Target: STAS domain-containing protein (Rhizobium/Agrobacterium group), possibly one domain of a longer chain: MVPEILTLPSSLSIRGITAAHESLLDALKTNKAVTIDIPADAHADLSFIQLIEASRVYARTEGKYVTLMKPASQSVLDTLRRGGFLNDMDEASRLFWLHGKEIQ

Starting nanobody, numbered sequentially from its first residue: EVQLVESGGGLVQAGGSLRLSCAASGSIIGFYLMGWYRQAPGKQRVVVASISGYDILNYSNSVKGRFTISRDNAKNTVYLQMNSLKPEDTAVYYCWLRDFSERLYWGQGTQVTVSS

A model of the two together, with the target as the first chain:
């Protein structure tokens, strides 16, 4: 199986999230597997984290697959930390977001 | 069902080298992430190295520059080349695989013992 690659825009805060949401929804509706490519310079906030987490739930419910191409950039990692996600992150989520990278 | 079979462990003197192999077989839903954990006696299991389906590599700080992870897609096999081994590297090394379904599979482990 070869996943569809979805490259997201660099603006992933609340003001720019609508385009990312529409693209991700469309990709998951039309493909069995989607790999999300988050640009290294992307500006993300908590709304973006919540969008990705919702997509994982949606994919699980629909028998579809969503992954990240790269481990979280420093910007995304900082957002995960500020939102409290790193404190109770299970191993599946750690591998999803961080690909096994150590958190410092 | 997915099976992971490790090989290449053993006893080696400090400064020596070993190469671990992990062959994956069974009903794998795509190659998302593969890697190695290790567990030293009395310690928690810790990440050593990983390689993604897009060849993005990650290493723990304790092994950077000494260990190299690689894979052979034709054989569904990942390798860990371990050079300049130290007694602190003594552990059971576990291969693991994460497929696209977020399922995590583990091998049974292979012992690596580095004598001083």
């Amino acid at each position: 199986m070869v996943p569809e690659i979805l490259t997201l825009p660099s603006s992933l805060s609340i003001r720019g999230i609508t385009a990312a949401h529409e693209s991700l929804l469309d990709a998951l509706k039309t493909n069995k597997a989607v790999t999300i490519d988050i640009p290294a310079d992307a500006h993300a906030d908590l709304s973006f984290i919540q969008l990705i987490e919702a997509s994982r739930v949606y994919a699980r419910t629909e028998g579809k697959y969503v992954t990240l191409m790269k481990p979280a950039s420093q910007s995304v990692l900082d957002t995960l930390r500020r939102g409290g996600f790193l404190n109770d992150m299970d191993e599946a989520s750690r591998l999803f977001w961080l690909h096994g990278k150590e958190i410092q | 069902e997915v099976q992971l079979v490790e090989s290449g462990g053993g006893l080696v003197q400090a400064g020596g080298s070993l190469r671990l192999s992990c062959a994956a077989s069974g009903s794998i839903i795509g190659f998302y992430l593969m890697g190695w954990y290790r567990q030293a006696p009395g310690k928690q299991r810790v990440v050593v190295a990983s390689i993604s389906g897009y060849d993005i590599l990650n290493y723990s700080n304790s092994v950077k520059g000494r260990f190299t992870i690689s894979r052979d897609n034709a054989k569904n096999t990942v390798y860990l080349q371990m050079n300049s081994l130290k007694p602190e590297d003594t552990a059971v090394y576990y291969c693991w695989l994460r497929d696209f379904s977020e399922r995590l599979y583990w091998g049974q482990g292979t012992q690596v013992t580095v004598s001083s």

Both the structures and the verdicts on binding here are computed, with each verdict resting on how a predicted interface scores; nothing is measured.

## Trial 1: positions 58 and 100

The starting design is our first template. N58, in CDR2, hydrogen-bonds to the backbone of the target's G100 and packs against K101. F100, in CDR3, lies against the target's M1, P3, Y65 and T67. Is the effect of N58->V + F100->Q on affinity positive, negative, or null?

Result: Positive, by prediction, and this mutant becomes the template. V58 now packs against P71 and K101, while Q100 keeps Y65 and T67 but gives up M1 and P3. Valine may suit the nonpolar P71, but the mutations arrive together, so neither can claim the gain.

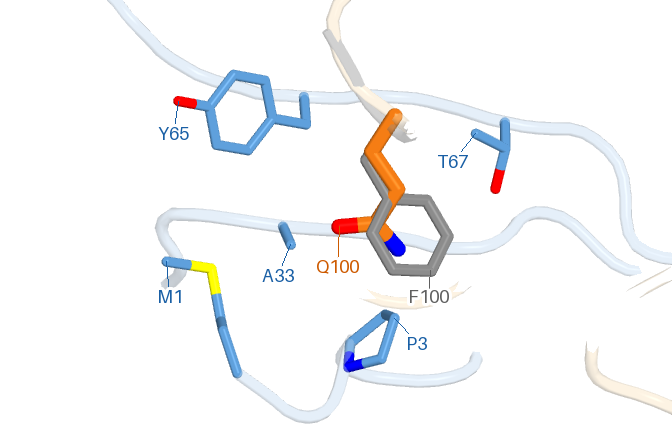
F100->Q, with the old side chain in gray, the new one in orange, and target residues M1, P3, A33, Y65 and T67 in blue. In every panel, a dashed line is a polar contact in that particular model; the description keeps to bonds found in a majority of the models.

## Trial 2: position 33

L33, in CDR1, packs against the target's L95 and H99. True or false: the L33->R mutant would outperform the template in binding the target.

Result: False, it is predicted to underperform, and by a large margin. The template stays. The model finds no reliable placement for R33, so its contacts can't be read. A likely reason is that arginine puts a long, charged chain where a nonpolar one met L95.

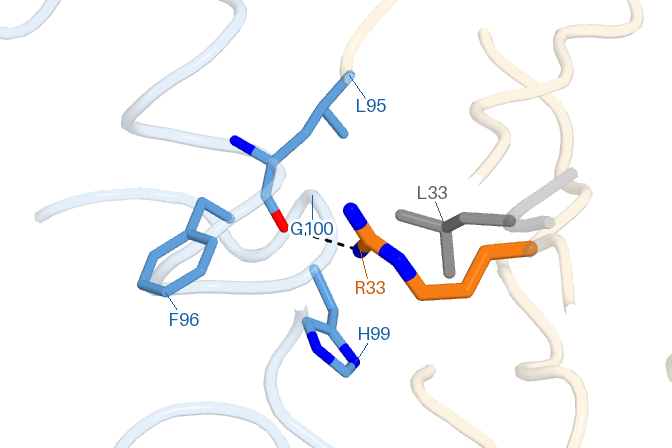
L33->R, shown with target residues L95, F96, H99 and G100.

## Trial 3: position 29

I29, also in CDR1, packs against the target's Y65. Valine is the same kind of side chain, one carbon shorter. Tighter or looser binding after I29->V?

Result: Neither, really; predicted affinity is about the same, and the template is kept. V29 has no lasting contact with the target. Elsewhere, the binder's R45 gains a salt bridge with the target's E91, while R98 loses F96 and L104 loses L95. Perhaps these small gains and losses roughly cancel.

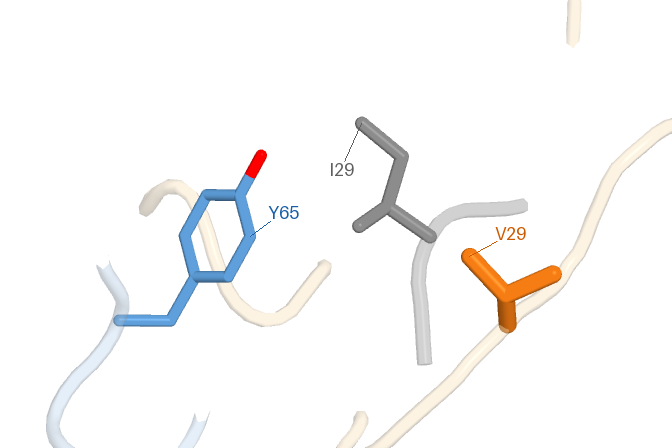
I29->V, shown with target residue Y65.

## Trial 4: position 54

Y54, in CDR2, hydrogen-bonds to the target's T35 and packs against T35 and M69. Assume Y54->L were introduced. Is binding to the target predicted to drop?

Result: Yes, predicted to drop a long way, so the template is unchanged. L54 makes only faint contact with I5, T35 and M69. Leucine is nonpolar too, but it is smaller than tyrosine and has no hydroxyl, which probably explains both the lost hydrogen bond and the weaker packing.

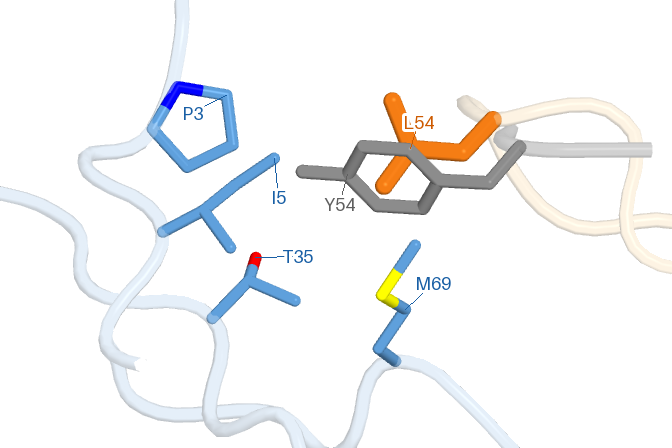
Y54->L, shown with target residues P3, I5, T35 and M69.

## Trial 5: position 50

S50, in CDR2, is small and hydrogen-bonds to the backbone of the target's H99. Predict the direction in which S50->D shifts affinity for the target.

Result: Downward; affinity likely drops, and the predicted loss is large. The template stands. D50 has no dependable modelled position, so there are no contacts to compare. Aspartate is still polar, but it is bulkier and negatively charged, and the site may not accommodate that.

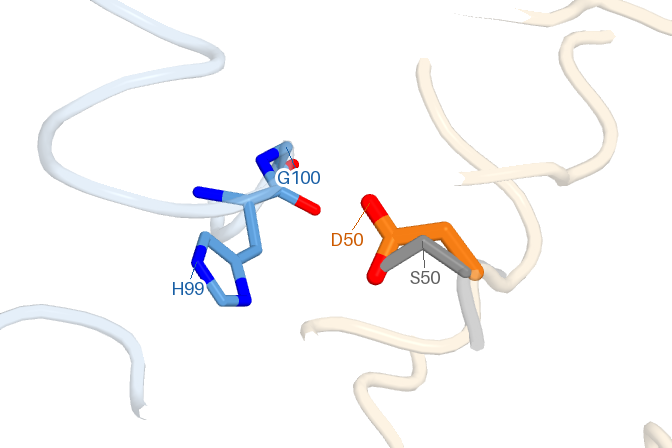
S50->D, with the mutant laid onto the earlier design's pose, shown with target residues H99 and G100.

## Trial 6: positions 101 and 104

Two CDR3 residues change here. S101 packs against the target's Y65, and L104 packs against L95. Is the effect of S101->R + L104->F on affinity positive, negative, or null?

Result: Negative, by prediction, and the template remains. Yet R101 still meets Y65 and F104 still meets L95, so the contacts don't explain the loss. Nor can we say which mutation is responsible.

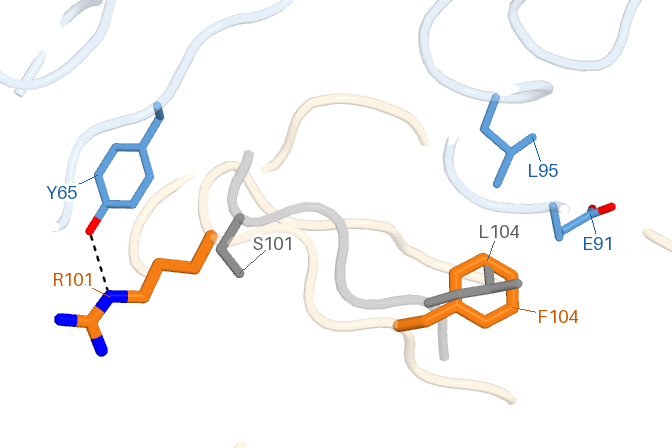
S101->R and L104->F, shown with target residues Y65, E91 and L95.

## Trial 7: position 33, with proline

L33 still packs against the target's L95 and H99. Proline is nonpolar as well, but smaller and more rigid. True or false: the L33->P mutant would outperform the template in binding the target.

Result: False, it is predicted to fall far short, and the template is retained. P33 can't be placed with confidence. Being nonpolar is evidently not enough in the model; proline's smaller, stiffer shape may be the trouble.

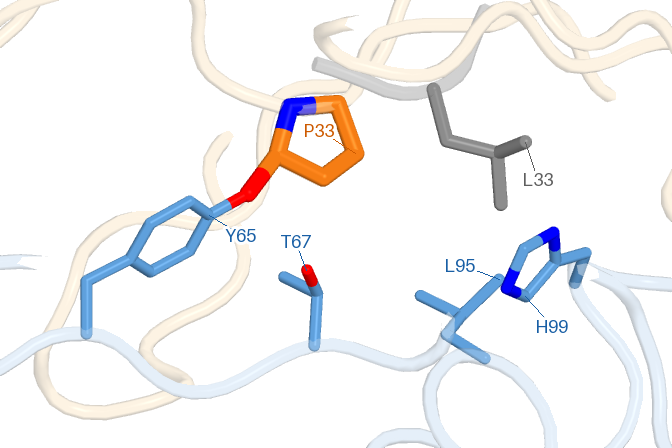
L33->P, shown with target residues Y65, T67, L95 and H99.

## Trial 8: position 100

In the template, Q100 packs against the target's Y65 and T67. Methionine is about as long, but nonpolar. Tighter or looser binding after Q100->M?

Result: Tighter, by prediction, and this mutant is the new template. M100 keeps Y65 and T67 and adds P3, even though the binder's R98 loses its hydrogen bond to the backbone of A92. A flexible, nonpolar chain probably suits P3 and the ring of Y65 better than an amide does.

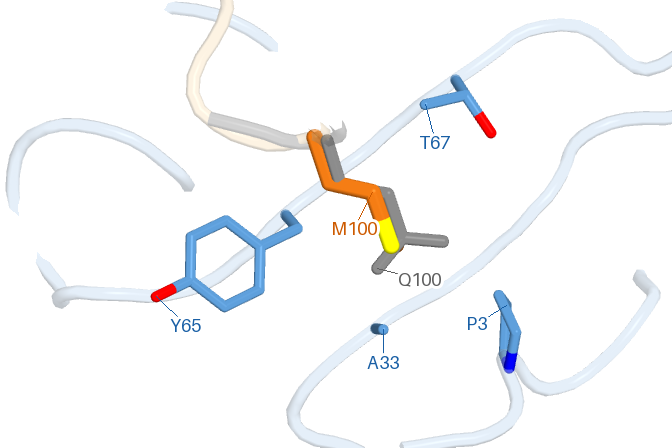
Q100->M, shown with target residues P3, A33, Y65 and T67.

## Trial 9: position 31

F31, in CDR1, packs against the target's V2 and P3. Assume F31->L were introduced. Is binding to the target predicted to drop?

Result: No, predicted to stay about level, so the template is not replaced. L31 keeps P3 but loses V2, and R98 regains its hydrogen bond to the backbone of A92. Leucine is still nonpolar, which may be all this spot asks for.

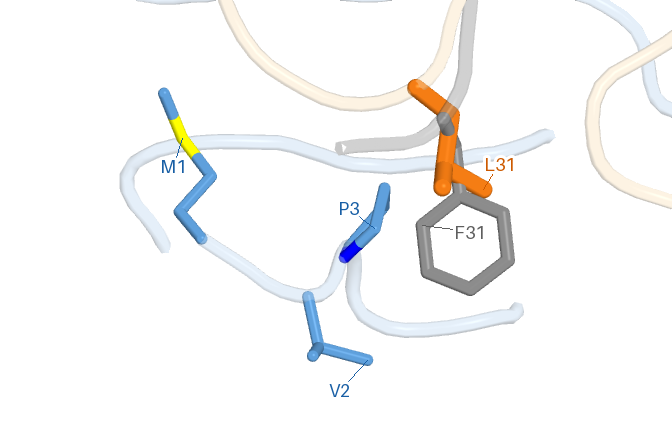
F31->L, shown with target residues M1, V2 and P3.

## Trial 10: position 33, with tyrosine

L33 packs against the target's L95 and H99. Tyrosine is larger, and its hydroxyl can form hydrogen bonds. Predict the direction in which L33->Y shifts affinity for the target.

Result: Downward; affinity likely drops, and by a lot. The template holds. Y33 does gain hydrogen bonds, to H99 and to the backbone of L68, and it still packs against H99. But it loses L95, and F31 loses V2. The new polar contacts seem not to repay the poorer fit of a bulkier side chain.

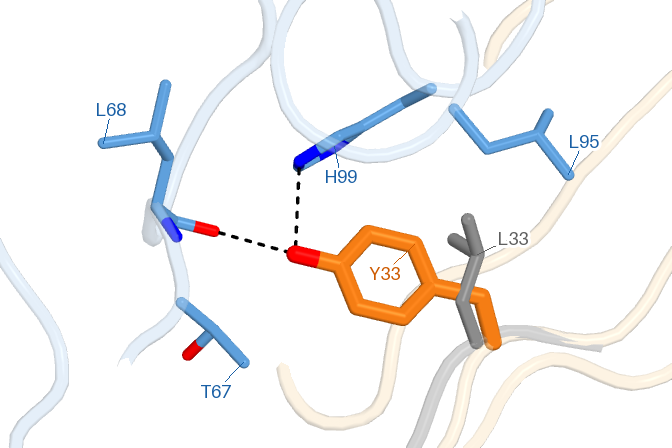
L33->Y, shown with target residues T67, L68, L95 and H99.

## Trial 11: position 104

L104, in CDR3, packs against the target's L95. Is the effect of L104->V on affinity positive, negative, or null?

Result: Null, or close to it, by prediction; the template carries on. V104 keeps L95 and adds A92, and R98 regains its hydrogen bond to the backbone of A92. Both side chains are nonpolar and similar in size, which probably accounts for the small effect.

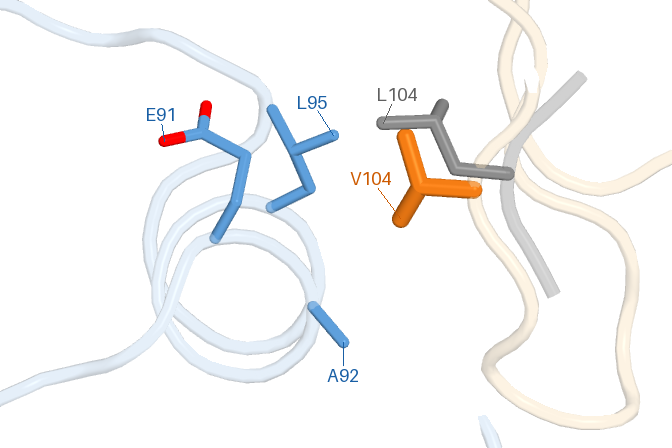
L104->V, shown with target residues E91, A92 and L95.

## Trial 12: position 50, with glycine

S50 hydrogen-bonds to the backbone of the target's H99. Glycine has no side chain. True or false: the S50->G mutant would outperform the template in binding the target.

Result: False, it is predicted to do far worse, and the template is untouched. G50 has no stable contact with the target, and the binder's N61 loses a hydrogen bond to the target's E102. Without the hydroxyl, the bond to H99 cannot form, which is the likely root of the loss.

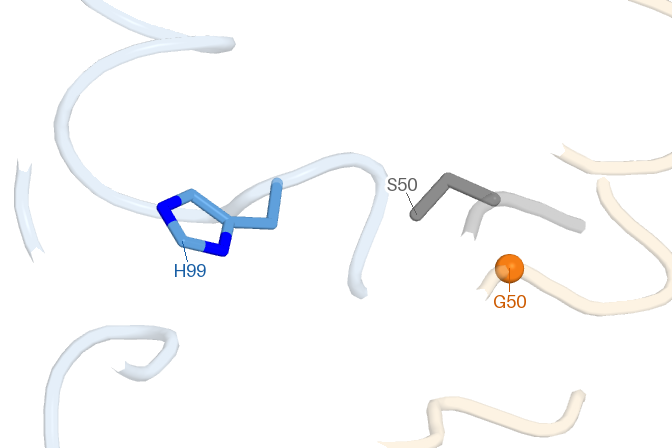
S50->G, shown with target residue H99.

## Trial 13: positions 31 and 33

F31 packs against the target's V2 and P3, and L33 against L95 and H99. Tighter or looser binding after F31->Y + L33->A?

Result: Looser, by a large predicted margin, so the template persists. Y31 keeps only P3, A33 has no steady contact, and N61 loses its hydrogen bond to E102, although L104 gains E91. Alanine is probably too small to fill leucine's place, but the pair doesn't isolate its share.

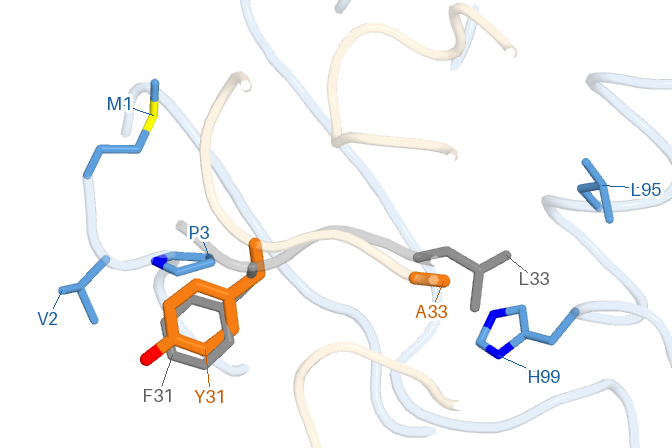
F31->Y and L33->A, shown with target residues M1, V2, P3, L95 and H99.

## Trial 14: position 33, proline once more

Proline at 33 was tried when residue 100 was glutamine; the template now has M100. L33 still packs against the target's L95 and H99. Assume L33->P were introduced. Is binding to the target predicted to drop?

Result: Yes, predicted to drop severely, as before, and the template survives. P33 again has no trustworthy position. M100 doesn't rescue it, which fits the idea that the difficulty lies in proline itself.

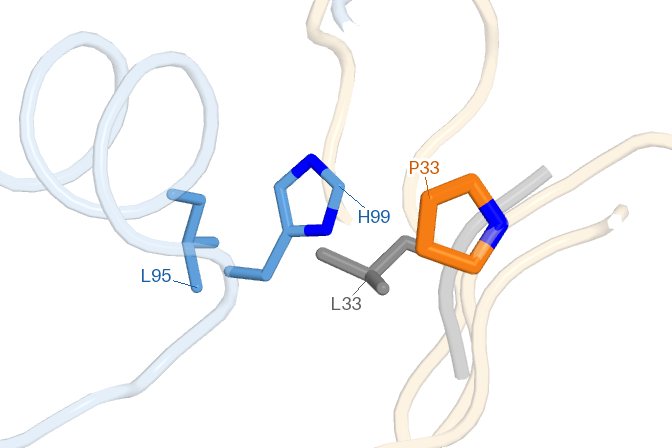
L33->P on the newer template, shown with target residues L95 and H99.

## Trial 15: position 54, with glycine

Y54 packs against the target's I5, T35 and M69 and hydrogen-bonds to T35. Predict the direction in which Y54->G shifts affinity for the target.

Result: Downward; affinity likely drops, again by a large amount. The template is kept. No firm pose emerges around G54. Glycine offers neither the ring nor the hydroxyl, so it likely forfeits everything Y54 contributed.

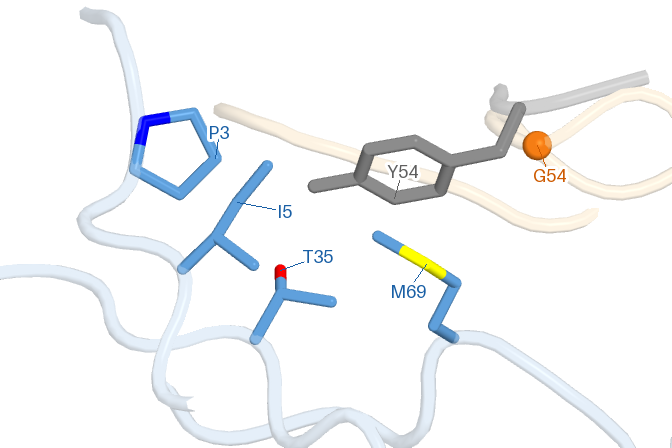
Y54->G, shown with target residues P3, I5, T35 and M69.

## Trial 16: position 98

R98, in CDR3, packs against the target's L95 and F96. In the starting design, it also sat close to R56, a like charge. Is the effect of R98->Y on affinity positive, negative, or null?

Result: Positive, by prediction, and this mutant takes over as the template. Y98 packs against A92 and L95 and hydrogen-bonds to the backbone of A92. Y32 gains contacts with T67 and L68, while F31 loses V2 and P3. Tyrosine probably helps by pairing an aromatic ring with a hydroxyl while removing a positive charge from the neighborhood of R56.

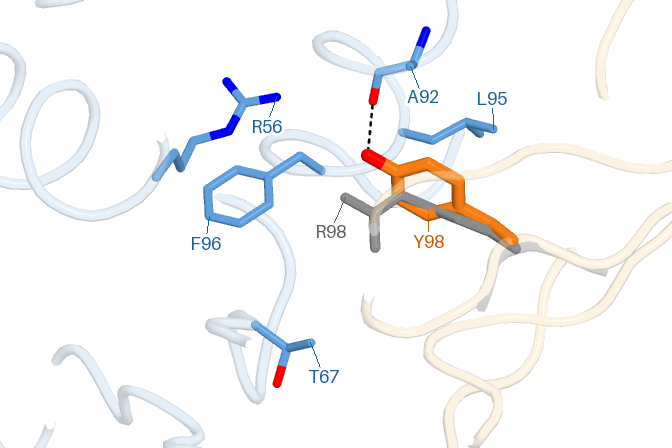
R98->Y, shown with target residues R56, T67, A92, L95 and F96.

## Trial 17: positions 33 and 50

L33 packs against the target's L95 and H99, and S50 hydrogen-bonds to the backbone of H99. True or false: the L33->I + S50->D mutant would outperform the template in binding the target.

Result: False, it is predicted to underperform badly, and the template stays. Neither new residue can be placed reliably. S50->D also fails alone on an earlier template, so its charge may be enough to explain this; L33->I is never tested by itself.

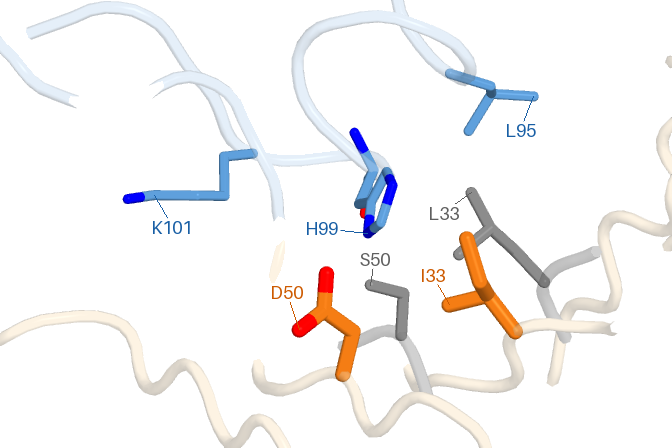
L33->I and S50->D, shown with target residues L95, H99 and K101.

## The best design

The best design overall is the mutant from trial 16. It differs from the start by N58->V, R98->Y and F100->M, and its predicted binding is far better.

Final nanobody: EVQLVESGGGLVQAGGSLRLSCAASGSIIGFYLMGWYRQAPGKQRVVVASISGYDILVYSNSVKGRFTISRDNAKNTVYLQMNSLKPEDTAVYYCWLYDMSERLYWGQGTQVTVSS

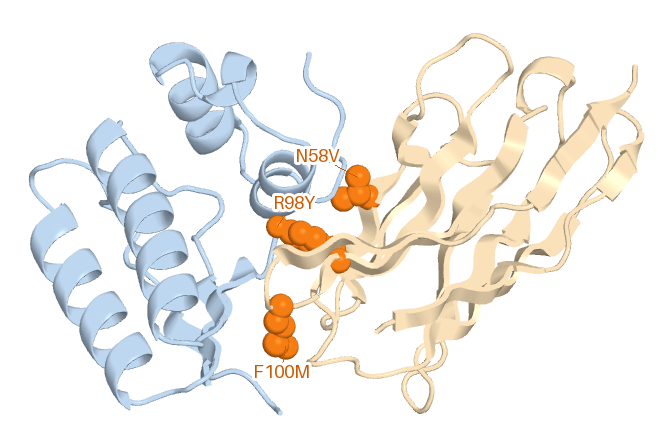
The whole final complex, with the target in pale blue, the binder in pale orange, and the side chains that differ from the start as orange spheres.

## What this target wants from a binder

The predictions favor keeping three binder positions as they are. Position 33 wants leucine against L95 and H99: arginine, proline and tyrosine each fail alone, and alanine and isoleucine fail in pairs. Position 50 wants serine's small hydroxyl for the backbone of H99, not a charge or a bare glycine. Position 54 wants tyrosine, both ring and hydroxyl, for T35, I5 and M69.

CDR3 is where improvement appears. Position 98 favors tyrosine over arginine, beside A92 and L95. Position 100 favors methionine over glutamine, against P3, Y65 and T67; how methionine compares with the original phenylalanine is never tested directly. Valine at 58 belongs to the best design, but its own contribution is unproven.

Positions 29, 31 and 104 tolerate a modest nonpolar swap. The salt bridges from the binder's E102 to the target's R56 and R60 look worth keeping, though no mutation tests them. Above all, the predictions advise against placing a charge at 33 or 50, and against trading a well-fitted side chain for new hydrogen bonds alone.